The target was a bacterial S4 domain protein: MEKLAVQIETEYITLTNLLKYAGVVMSGGQAHELIEAGFVSLNGQTVLEKRKKIRAGDEVTVKGMAAITVSNEN

We started from this antibody Fv, with each chain numbered sequentially: VH: QVQLVQSGAEVKKPGASVKVSCKASGYTFTNHAINWVRQAPGQGLEWMGWIYPDNGNTNYAQKVQGRVTMTADTSTSTAYMDLRSLRSDDTAVYYCARRGLLENSIVLDVWGQGTTVTVSS VL: DIVMTQTPLSLSVTPGQPASISCKSSQSLEEDEGEDLLYWYLQKPGQPPQLLIYKASNRASGVPDRFSGSGSGTDFTLKISRVEAEDVGIYYCMQGIDLRFTFGQGTKVEIK

The two are predicted to dock like this:
């Protein structure tokens, strides 16, 4: 499982775009498949909502693939 | 300020290799993919691939697959694009560009100044 | 890969006159939220490309309001209501639907 870091300047990034932006998936469709299958969790809780807002301080885990830490742009 | 500064111009013979550097400053280098885009004289922009410095993962355009290697040195905040077996049609300006985020949109937000690579016999 | 096609490839415009550039994609650029992931870049002479429009119609910071983007799905347009000397350069559309970015061929805008 890879550890990845993502910085955002905005209030949030959607879960679908986070997975794409971090390079865990190549497209929104691939992200949707993982989310709908229940492989994605936010701060330890499974999330099925494709457009879930992810903010600085959040950790998103994609089972067997990656753990993504989201922070503010400095 | 966020900045990408590239290495200087190169002149090469067909069959040689070139390695272009792209030094990042003003942000956390490992948090943003670096894309490479080239522009042949009088031609448009051609995406070559990206590298994600955090883990070294790459994705290459099919046209250059097998001839290109993209690397990142996190200790110097520098990305590299190594293009081998050069041909005359590899003559181009090579840009590095940062993957950024703008209002939930994935964009190429900061570009280097470009590196001219000329391949001639 | 997604093919981006621009027309025209060249424009010669009298200062103060409008300009219009078309971009067509080989597949829809609309994402689930009804947003079109189409971007416009301007490359001024001797400079790297700079972001002009994101998500088809939103101007990037510092971009004058004489620039406007429109369109959806596969058909997009960039308009300059009154071309000024500083607008000279090559305009590119780019798709953001995947991480294998592809660009249109570019439209060179010149002042006559």
């Amino acid at each position: 499982m890879e550890k990845l870091a993502v910085q955002i300047e905005t209030e949030y990034i959607t879960l679908t775009n986070l997975l794409k932006y971090a390079g865990v998936v190549m497209s929104g469709g691939q992200a949707h498949e993982l989310i709908e299958a229940g492989f994605v969790s936010l701060n330890g809780q499974t999330v099925l909502e494709k457009r879930k807002k992810i903010r600085a301080g959040d950790e998103v885990t994609v089972k067997g693939m990656a753990a993504i830490t989201v922070s503010n742009e400095n | 300020q966020v900045q990408l500064v590239q290495s200087g111009a190169e002149v090469k013979k067909p069959g040689a290799s070139v390695k272009v550097s792209c030094k990042a400053s003003g942000y956390t280098f490992t948090n943003h993919a670096i894309n490479w885009v080239r522009q042949a004289p009088g031609q448009g922009l051609e995406w070559m691939g990206w590298i994600y410095p955090d883990n070294g993962n790459t994705n290459y355009a099919q046209k250059v697959q097998g001839r290109v290697t993209m690397t990142a040195d996190t200790s110097t905040s520098t990305a590299y694009m190594d293009l081998r077996s050069l041909r005359s049609d590899d003559t181009a300006v090579y840009y590095c560009a940062r993957r950024g985020l703008l209002e939930n949109s994935i964009v190429l937000d900061v570009w280097g100044q470009g590196t001219t690579v000329t391949v001639s016999s | 890969d997604i093919v981006m096609t621009q027309t025209p490839l060249s424009l010669s415009v009298t200062p103060g006159q409008p300009a219009s550039i078309s971009c067509k994609s080989s597949q829809s650029l609309e994402e689930d939220e009804g947003e079109d992931l189409l971007y416009w870049y301007l490359q001024k002479p001797g400079q790297p490309p700079q972001l002009l429009i994101y998500k088809a119609s939103n101007r990037a910071s510092g971009v004058p309001d004489r620039f406007s983007g429109s369109g959806s799905g596969t058909d997009f347009t960039l308009k300059i209501s009154r071309v000024e000397a500083e607008d000279v350069g090559i305009y590119y559309c780019m798709q953001g639907i995947d991480l294998r970015f592809t660009f249109g061929q570019g439209t060179k805008v010149e002042i006559k």

Every structure and outcome here was computed from a predicted interface, and none was measured.

## Design 1

Changing heavy Arg99 to Met and heavy Leu101 to Val was predicted to impair binding. Methionine still lay against target Tyr21 but lacked arginine's side-chain hydrogen bond to that residue's backbone, and the shorter valine no longer reached target Ile8. Either loss could have mattered. The starting antibody remained the running best.

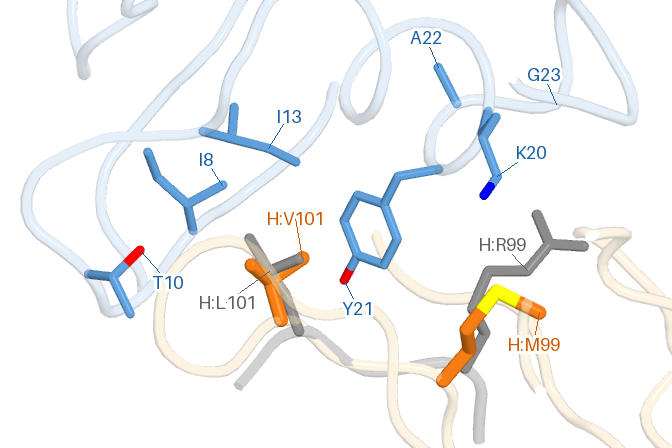
Heavy Arg99 to Met and Leu101 to Val near target Ile8, Ile13 and Tyr21, with old side chains gray, new ones orange and target residues blue. Only one of the repeated predictions is pictured each time, with dashes for its possible hydrogen bonds; the text goes by what most predictions agree on, which may be fewer bonds.

## Design 2

With heavy Asn57 to Tyr and heavy Ile106 to Met, predicted binding hardly moved. The tyrosine only grazed the target. Methionine kept the packing against target Lys20 and Tyr21 and added Asn17, but heavy Asn55 let go of target Glu2, so gains and losses may have cancelled.

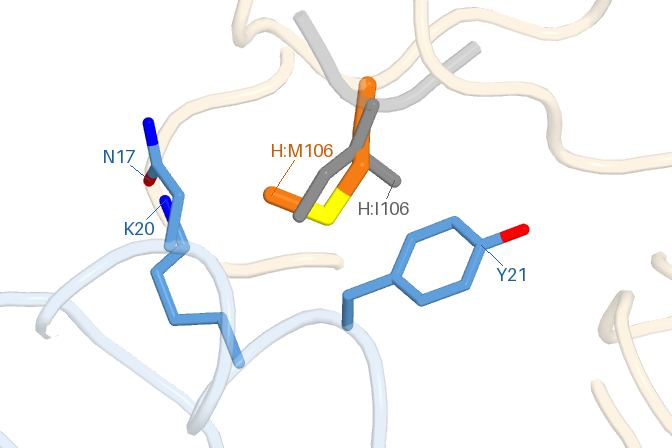
Heavy Ile106 to Met beside target Asn17, Lys20 and Tyr21.

## Design 3

Heavy Asn104 to Asp, with light Glu33 to Asp, was computed to be unfavorable. Heavy Asp104 preserved the hydrogen bonds to target Thr14 and Asn17. The shortened light-chain residue, however, lost its salt bridge to target Arg51, a plausible cost, though the new heavy-chain charge may also have hurt.

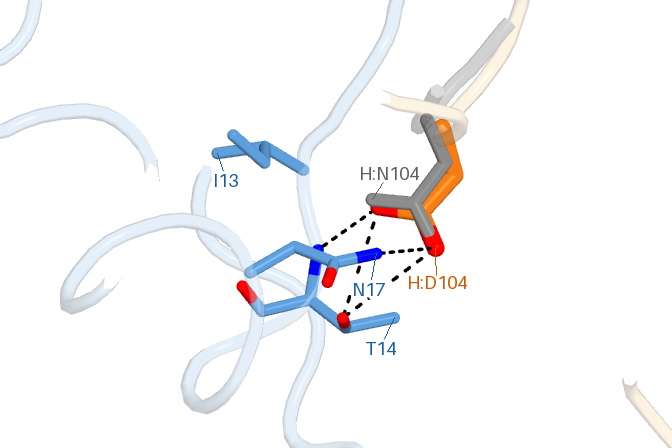
Heavy Asn104 to Asp beside target Thr14 and Asn17.

## Design 4

Next came heavy Leu101 to Gly and light Arg100 to Leu, which were predicted to destabilize the complex severely. The original leucine had covered target Ile8, Ile13 and Tyr21, and the arginine had rested on target Met26. No reliable bound structure emerged, but glycine would leave that hydrophobic patch without a side chain to meet it.

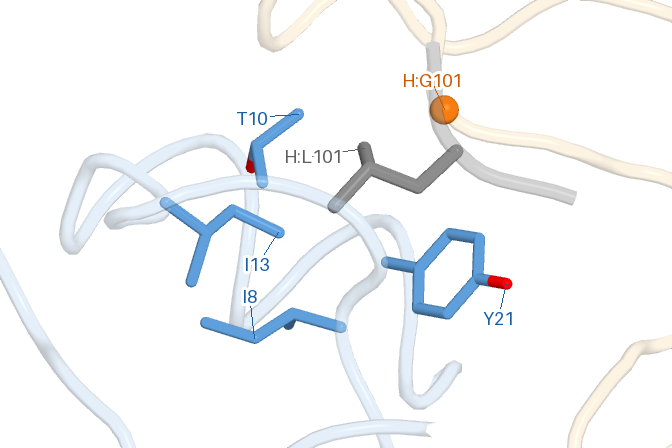
Heavy Leu101 to Gly near target Ile8, Ile13 and Tyr21.

## Design 5

Heavy Asp54 to Ser and light Asp98 to Thr were together predicted to boost binding. Heavy position 54 lost its hydrogen bond to the backbone of target Ala5, while light position 98 stayed at the fringe, near target Met26. The contacts did not explain the gain, though shedding negative charge may have helped. This became the running best.

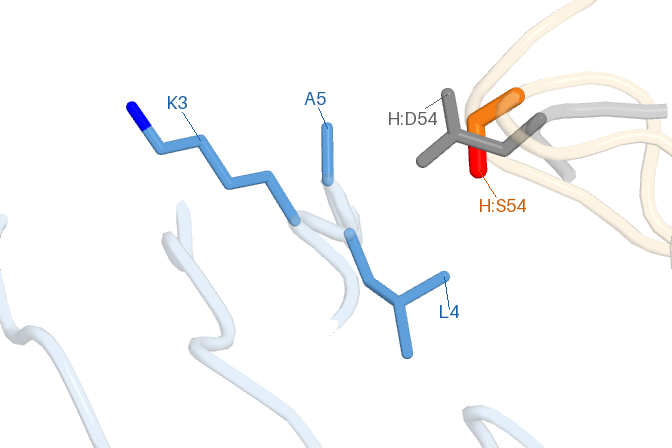
Heavy Asp54 to Ser beside target Lys3, Leu4 and Ala5.

## Design 6

When we changed heavy Asn31 to Gly and heavy Leu101 to Val, the modelled interaction got stronger. Glycine traded side-chain contacts with target Ala5 and Gln7 for a backbone-to-backbone hydrogen bond with Gln7, and heavy Ser54 now bonded to the target's Ala5 backbone. Valine again gave up target Ile8 while holding Ile13 and Tyr21, so it may simply have been tolerated. Both mutations joined the running best.

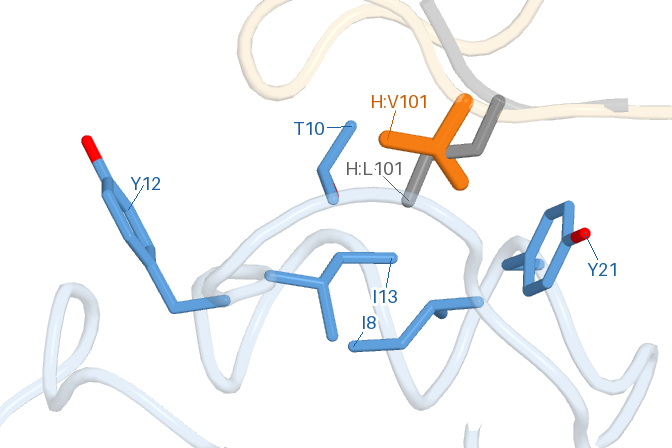
Heavy Leu101 to Val near target Ile8, Ile13 and Tyr21.

## Design 7

Heavy Ser54 to Val, plus heavy Arg98 to His, was predicted to diminish binding sharply. Valine had no hydroxyl to offer the backbone of target Ala5, and histidine dropped arginine's salt bridge to target Glu9. Heavy Gly31 also lost its bond to target Gln7, suggesting a looser grip along that whole strand.

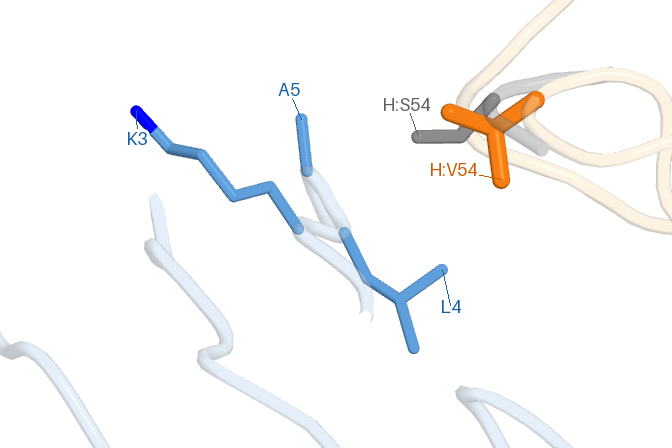
Heavy Ser54 to Val beside target Lys3, Leu4 and Ala5.

## Design 8

The modelled interaction weakened with heavy Ser54 to Asp and heavy Asn104 to Asp. The hydrogen bonds to target Ala5, Thr14 and Asn17 survived, although heavy position 54 stopped packing against target Leu4. Alongside designs 3 and 5, this suggested that neutral polar groups suited these sites better than carboxylates, which are costly to strip of water.

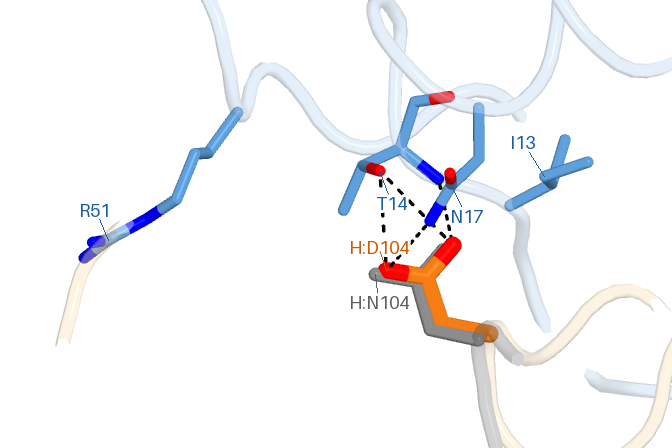
Heavy Asn104 to Asp near target Thr14, Asn17 and Arg51.

## Design 9

Heavy Arg99 to Lys and light Arg100 to Glu were computed to be an unfavorable pair. Lysine kept the packing and side-chain hydrogen bond at target Tyr21, but its own backbone no longer bonded there. Glutamate largely withdrew from target Met26, and a new salt bridge between light Glu31 and target Lys20 apparently could not compensate.

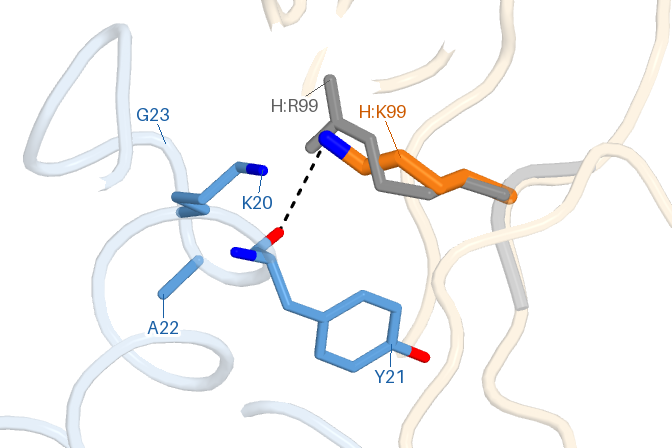
Heavy Arg99 to Lys beside target Lys20, Tyr21 and Ala22.

## Design 10

Mutating heavy Gly100 to Tyr and light Gly96 to Lys was predicted to destabilize the complex. Where glycine had only brushed target Tyr21, tyrosine packed against target Glu9 and hydrogen-bonded to it. But heavy Arg98 lost its salt bridge to that same glutamate, perhaps a poor trade. Light Lys96 merely kept the existing backbone bond to target Lys20.

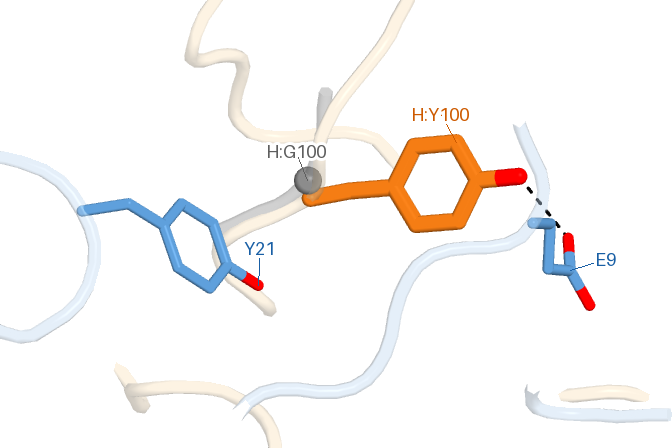
Heavy Gly100 to Tyr near target Glu9 and Tyr21.

## Design 11

With heavy Gly100 to Asp and heavy Ile106 to Val, the modelled interaction got much weaker. Aspartate put a negative charge beside target Glu9, where repulsion was likely. The smaller valine held target Tyr21 but lost Lys20, and elsewhere heavy Trp50 came away from target Met26.

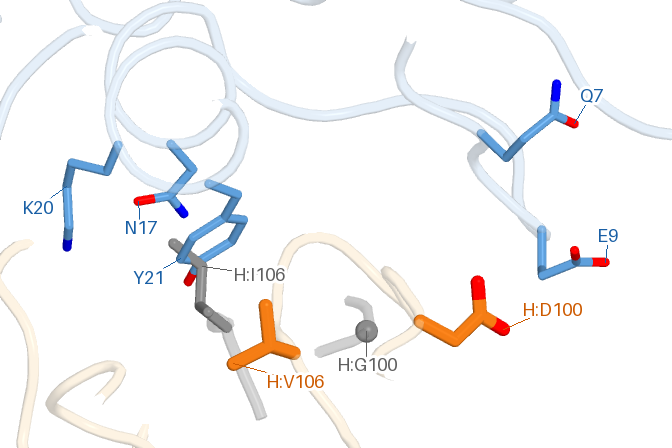
Heavy Gly100 to Asp and Ile106 to Val near target Glu9, Lys20 and Tyr21.

## Design 12

Heavy Tyr52 to Phe and heavy Asn55 to Lys left predicted binding about the same. Without its hydroxyl, the ring lost the bond to target Ala5's backbone and settled against target Val6 and Ala22. Lysine still touched target Glu2 and Leu4, without asparagine's hydrogen bond. Those bonds seemed replaceable, at least in this combination.

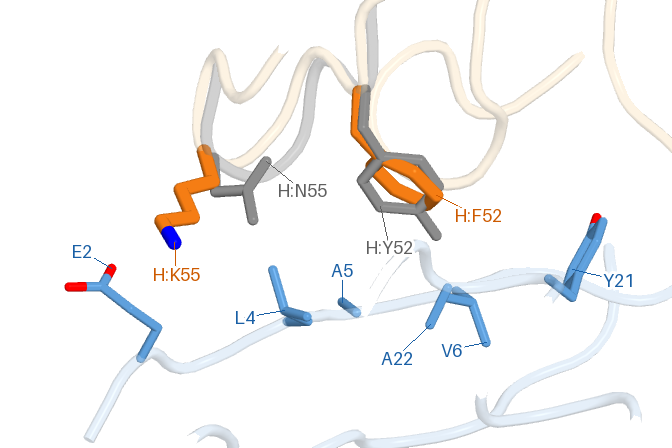
Heavy Tyr52 to Phe and Asn55 to Lys near target Glu2, Leu4, Ala5 and Val6.

## Design 13

Changing heavy His32 to Phe and heavy Gly100 to Ile was predicted to impair binding. Histidine had hydrogen-bonded to target Glu9, Tyr21 and the Gln7 backbone, whereas phenylalanine could only pack. Isoleucine added bulk with almost no contact. The lost polar bonds were a likely cause, though neither mutation was tested alone.

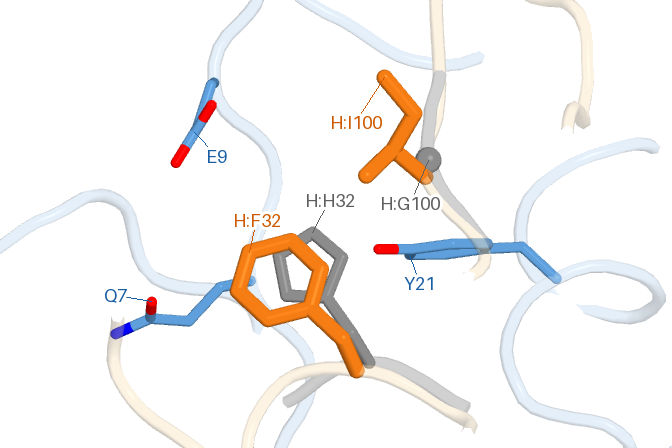
Heavy His32 to Phe and Gly100 to Ile near target Gln7, Glu9 and Tyr21.

## Design 14

Heavy Asn104 to Phe, with light Leu99 to Asp, was computed to be highly unfavorable. The antibody could not be placed with confidence, so only the old contacts offered clues. Phenylalanine could not reproduce asparagine's side-chain bonds to target Thr14 and Asn17, and aspartate was probably a poor substitute for leucine against target Lys20 and Met26.

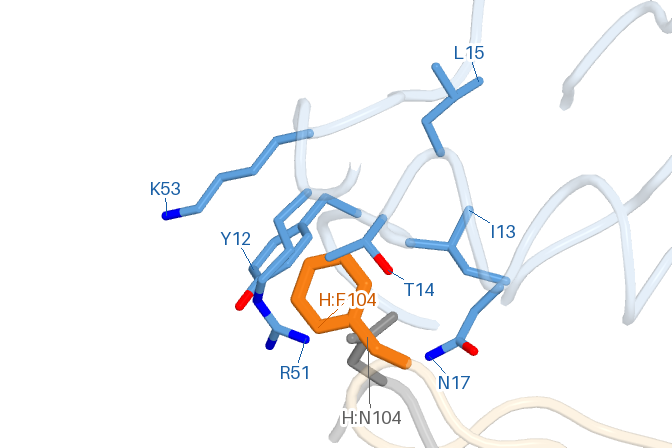
Heavy Asn104 to Phe, laid onto the running best's pose, near target Thr14 and Asn17.

## Design 15

Heavy Tyr52 to His and light Asp32 to Ser were predicted to improve binding. Histidine only skimmed the target, giving up tyrosine's packing on target Leu4 and Ala22 and its bond to Ala5. Serine kept a hydrogen bond to target His32 but lost the salt bridge to target Arg51. These thinner contacts left the gain unexplained. Both mutations were carried into the running best.

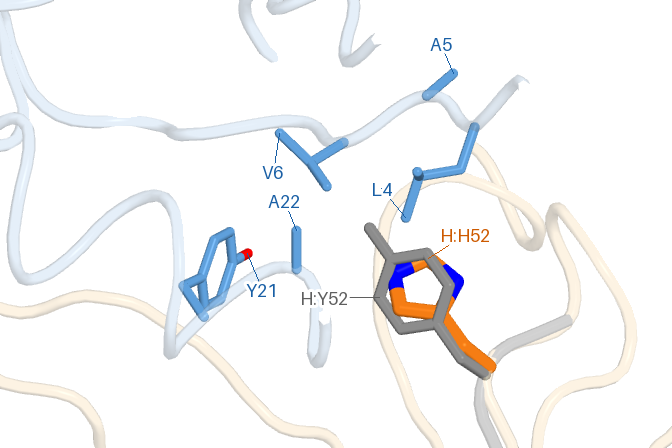
Heavy Tyr52 to His near target Leu4, Ala5 and Ala22.

## Design 16

For heavy Ser54 to Gly and heavy Ile106 to Leu, the prediction was greatly diminished binding, with no dependable bound structure. Glycine removed the hydroxyl that had bonded to target Ala5, and leucine's different branching may have fitted poorly against target Lys20 and Tyr21.

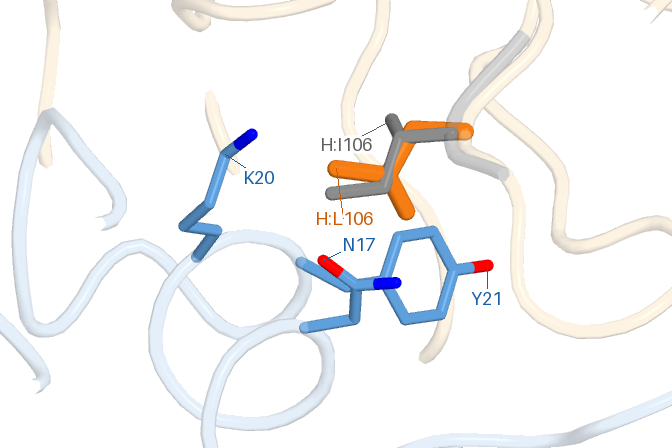
Heavy Ile106 to Leu beside target Asn17, Lys20 and Tyr21.

## Design 17

Heavy Asn104 to Leu and light Thr98 to Leu were predicted to destabilize the complex badly, again leaving its arrangement uncertain. The threonine had made little contact, so suspicion fell on heavy position 104, where leucine roughly matched asparagine's size but had no polar group for target Thr14 and Asn17. Still, the light-chain mutation could have contributed.

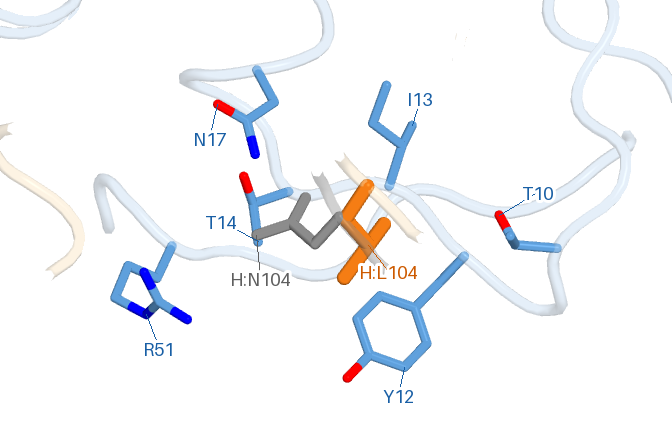
Heavy Asn104 to Leu near target Thr14 and Asn17.

## What the predictions favored

The overall best was design 15, with a far stronger modelled interaction than the starting antibody: VH: QVQLVQSGAEVKKPGASVKVSCKASGYTFTGHAINWVRQAPGQGLEWMGWIHPSNGNTNYAQKVQGRVTMTADTSTSTAYMDLRSLRSDDTAVYYCARRGVLENSIVLDVWGQGTTVTVSS VL: DIVMTQTPLSLSVTPGQPASISCKSSQSLEESEGEDLLYWYLQKPGQPPQLLIYKASNRASGVPDRFSGSGSGTDFTLKISRVEAEDVGIYYCMQGITLRFTFGQGTKVEIK

It carried heavy Asn31 to Gly, Tyr52 to His, Asp54 to Ser and Leu101 to Val, along with light Asp32 to Ser and Asp98 to Thr.

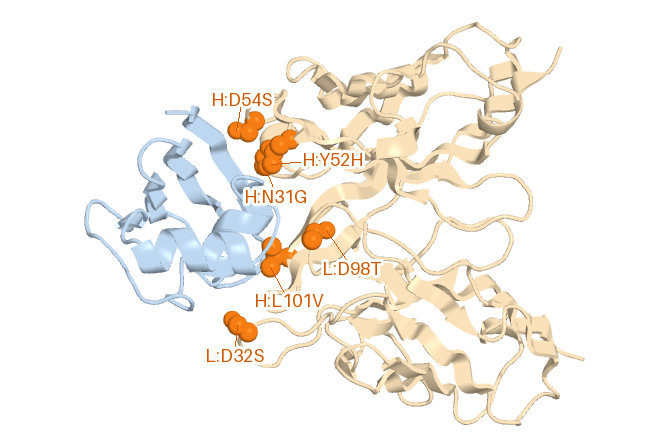
The whole final complex, with the target pale blue, the binder pale orange and side chains that differ from the start as orange spheres.

So what did this target want? Mutations always came in pairs, so these lessons are inferences. The predictions favored hydrophobic cover: heavy Val101 on target Ile13 and Tyr21, heavy Ile106 on target Lys20 and Tyr21, and light Leu99 and heavy Trp50 on target Met26, joined there by light Arg100.

Around that cover, they favored hydrogen bonding: heavy Ser54 and Gly31 along the target's Ala5 to Gln7 backbone, heavy His32 and Arg99 at target Tyr21, and the neutral amide of heavy Asn104 at target Thr14 and Asn17. The backbones of light Gly96 and Ile97 held target Lys20. Heavy Arg98 and light Glu33, opposite in charge to target Glu9 and Arg51 respectively, also seemed worth keeping.

The predictions argued against aspartate or hydrophobic residues at heavy 54 and 104, bulk or negative charge at heavy 100, and glycine at heavy 54 or 101.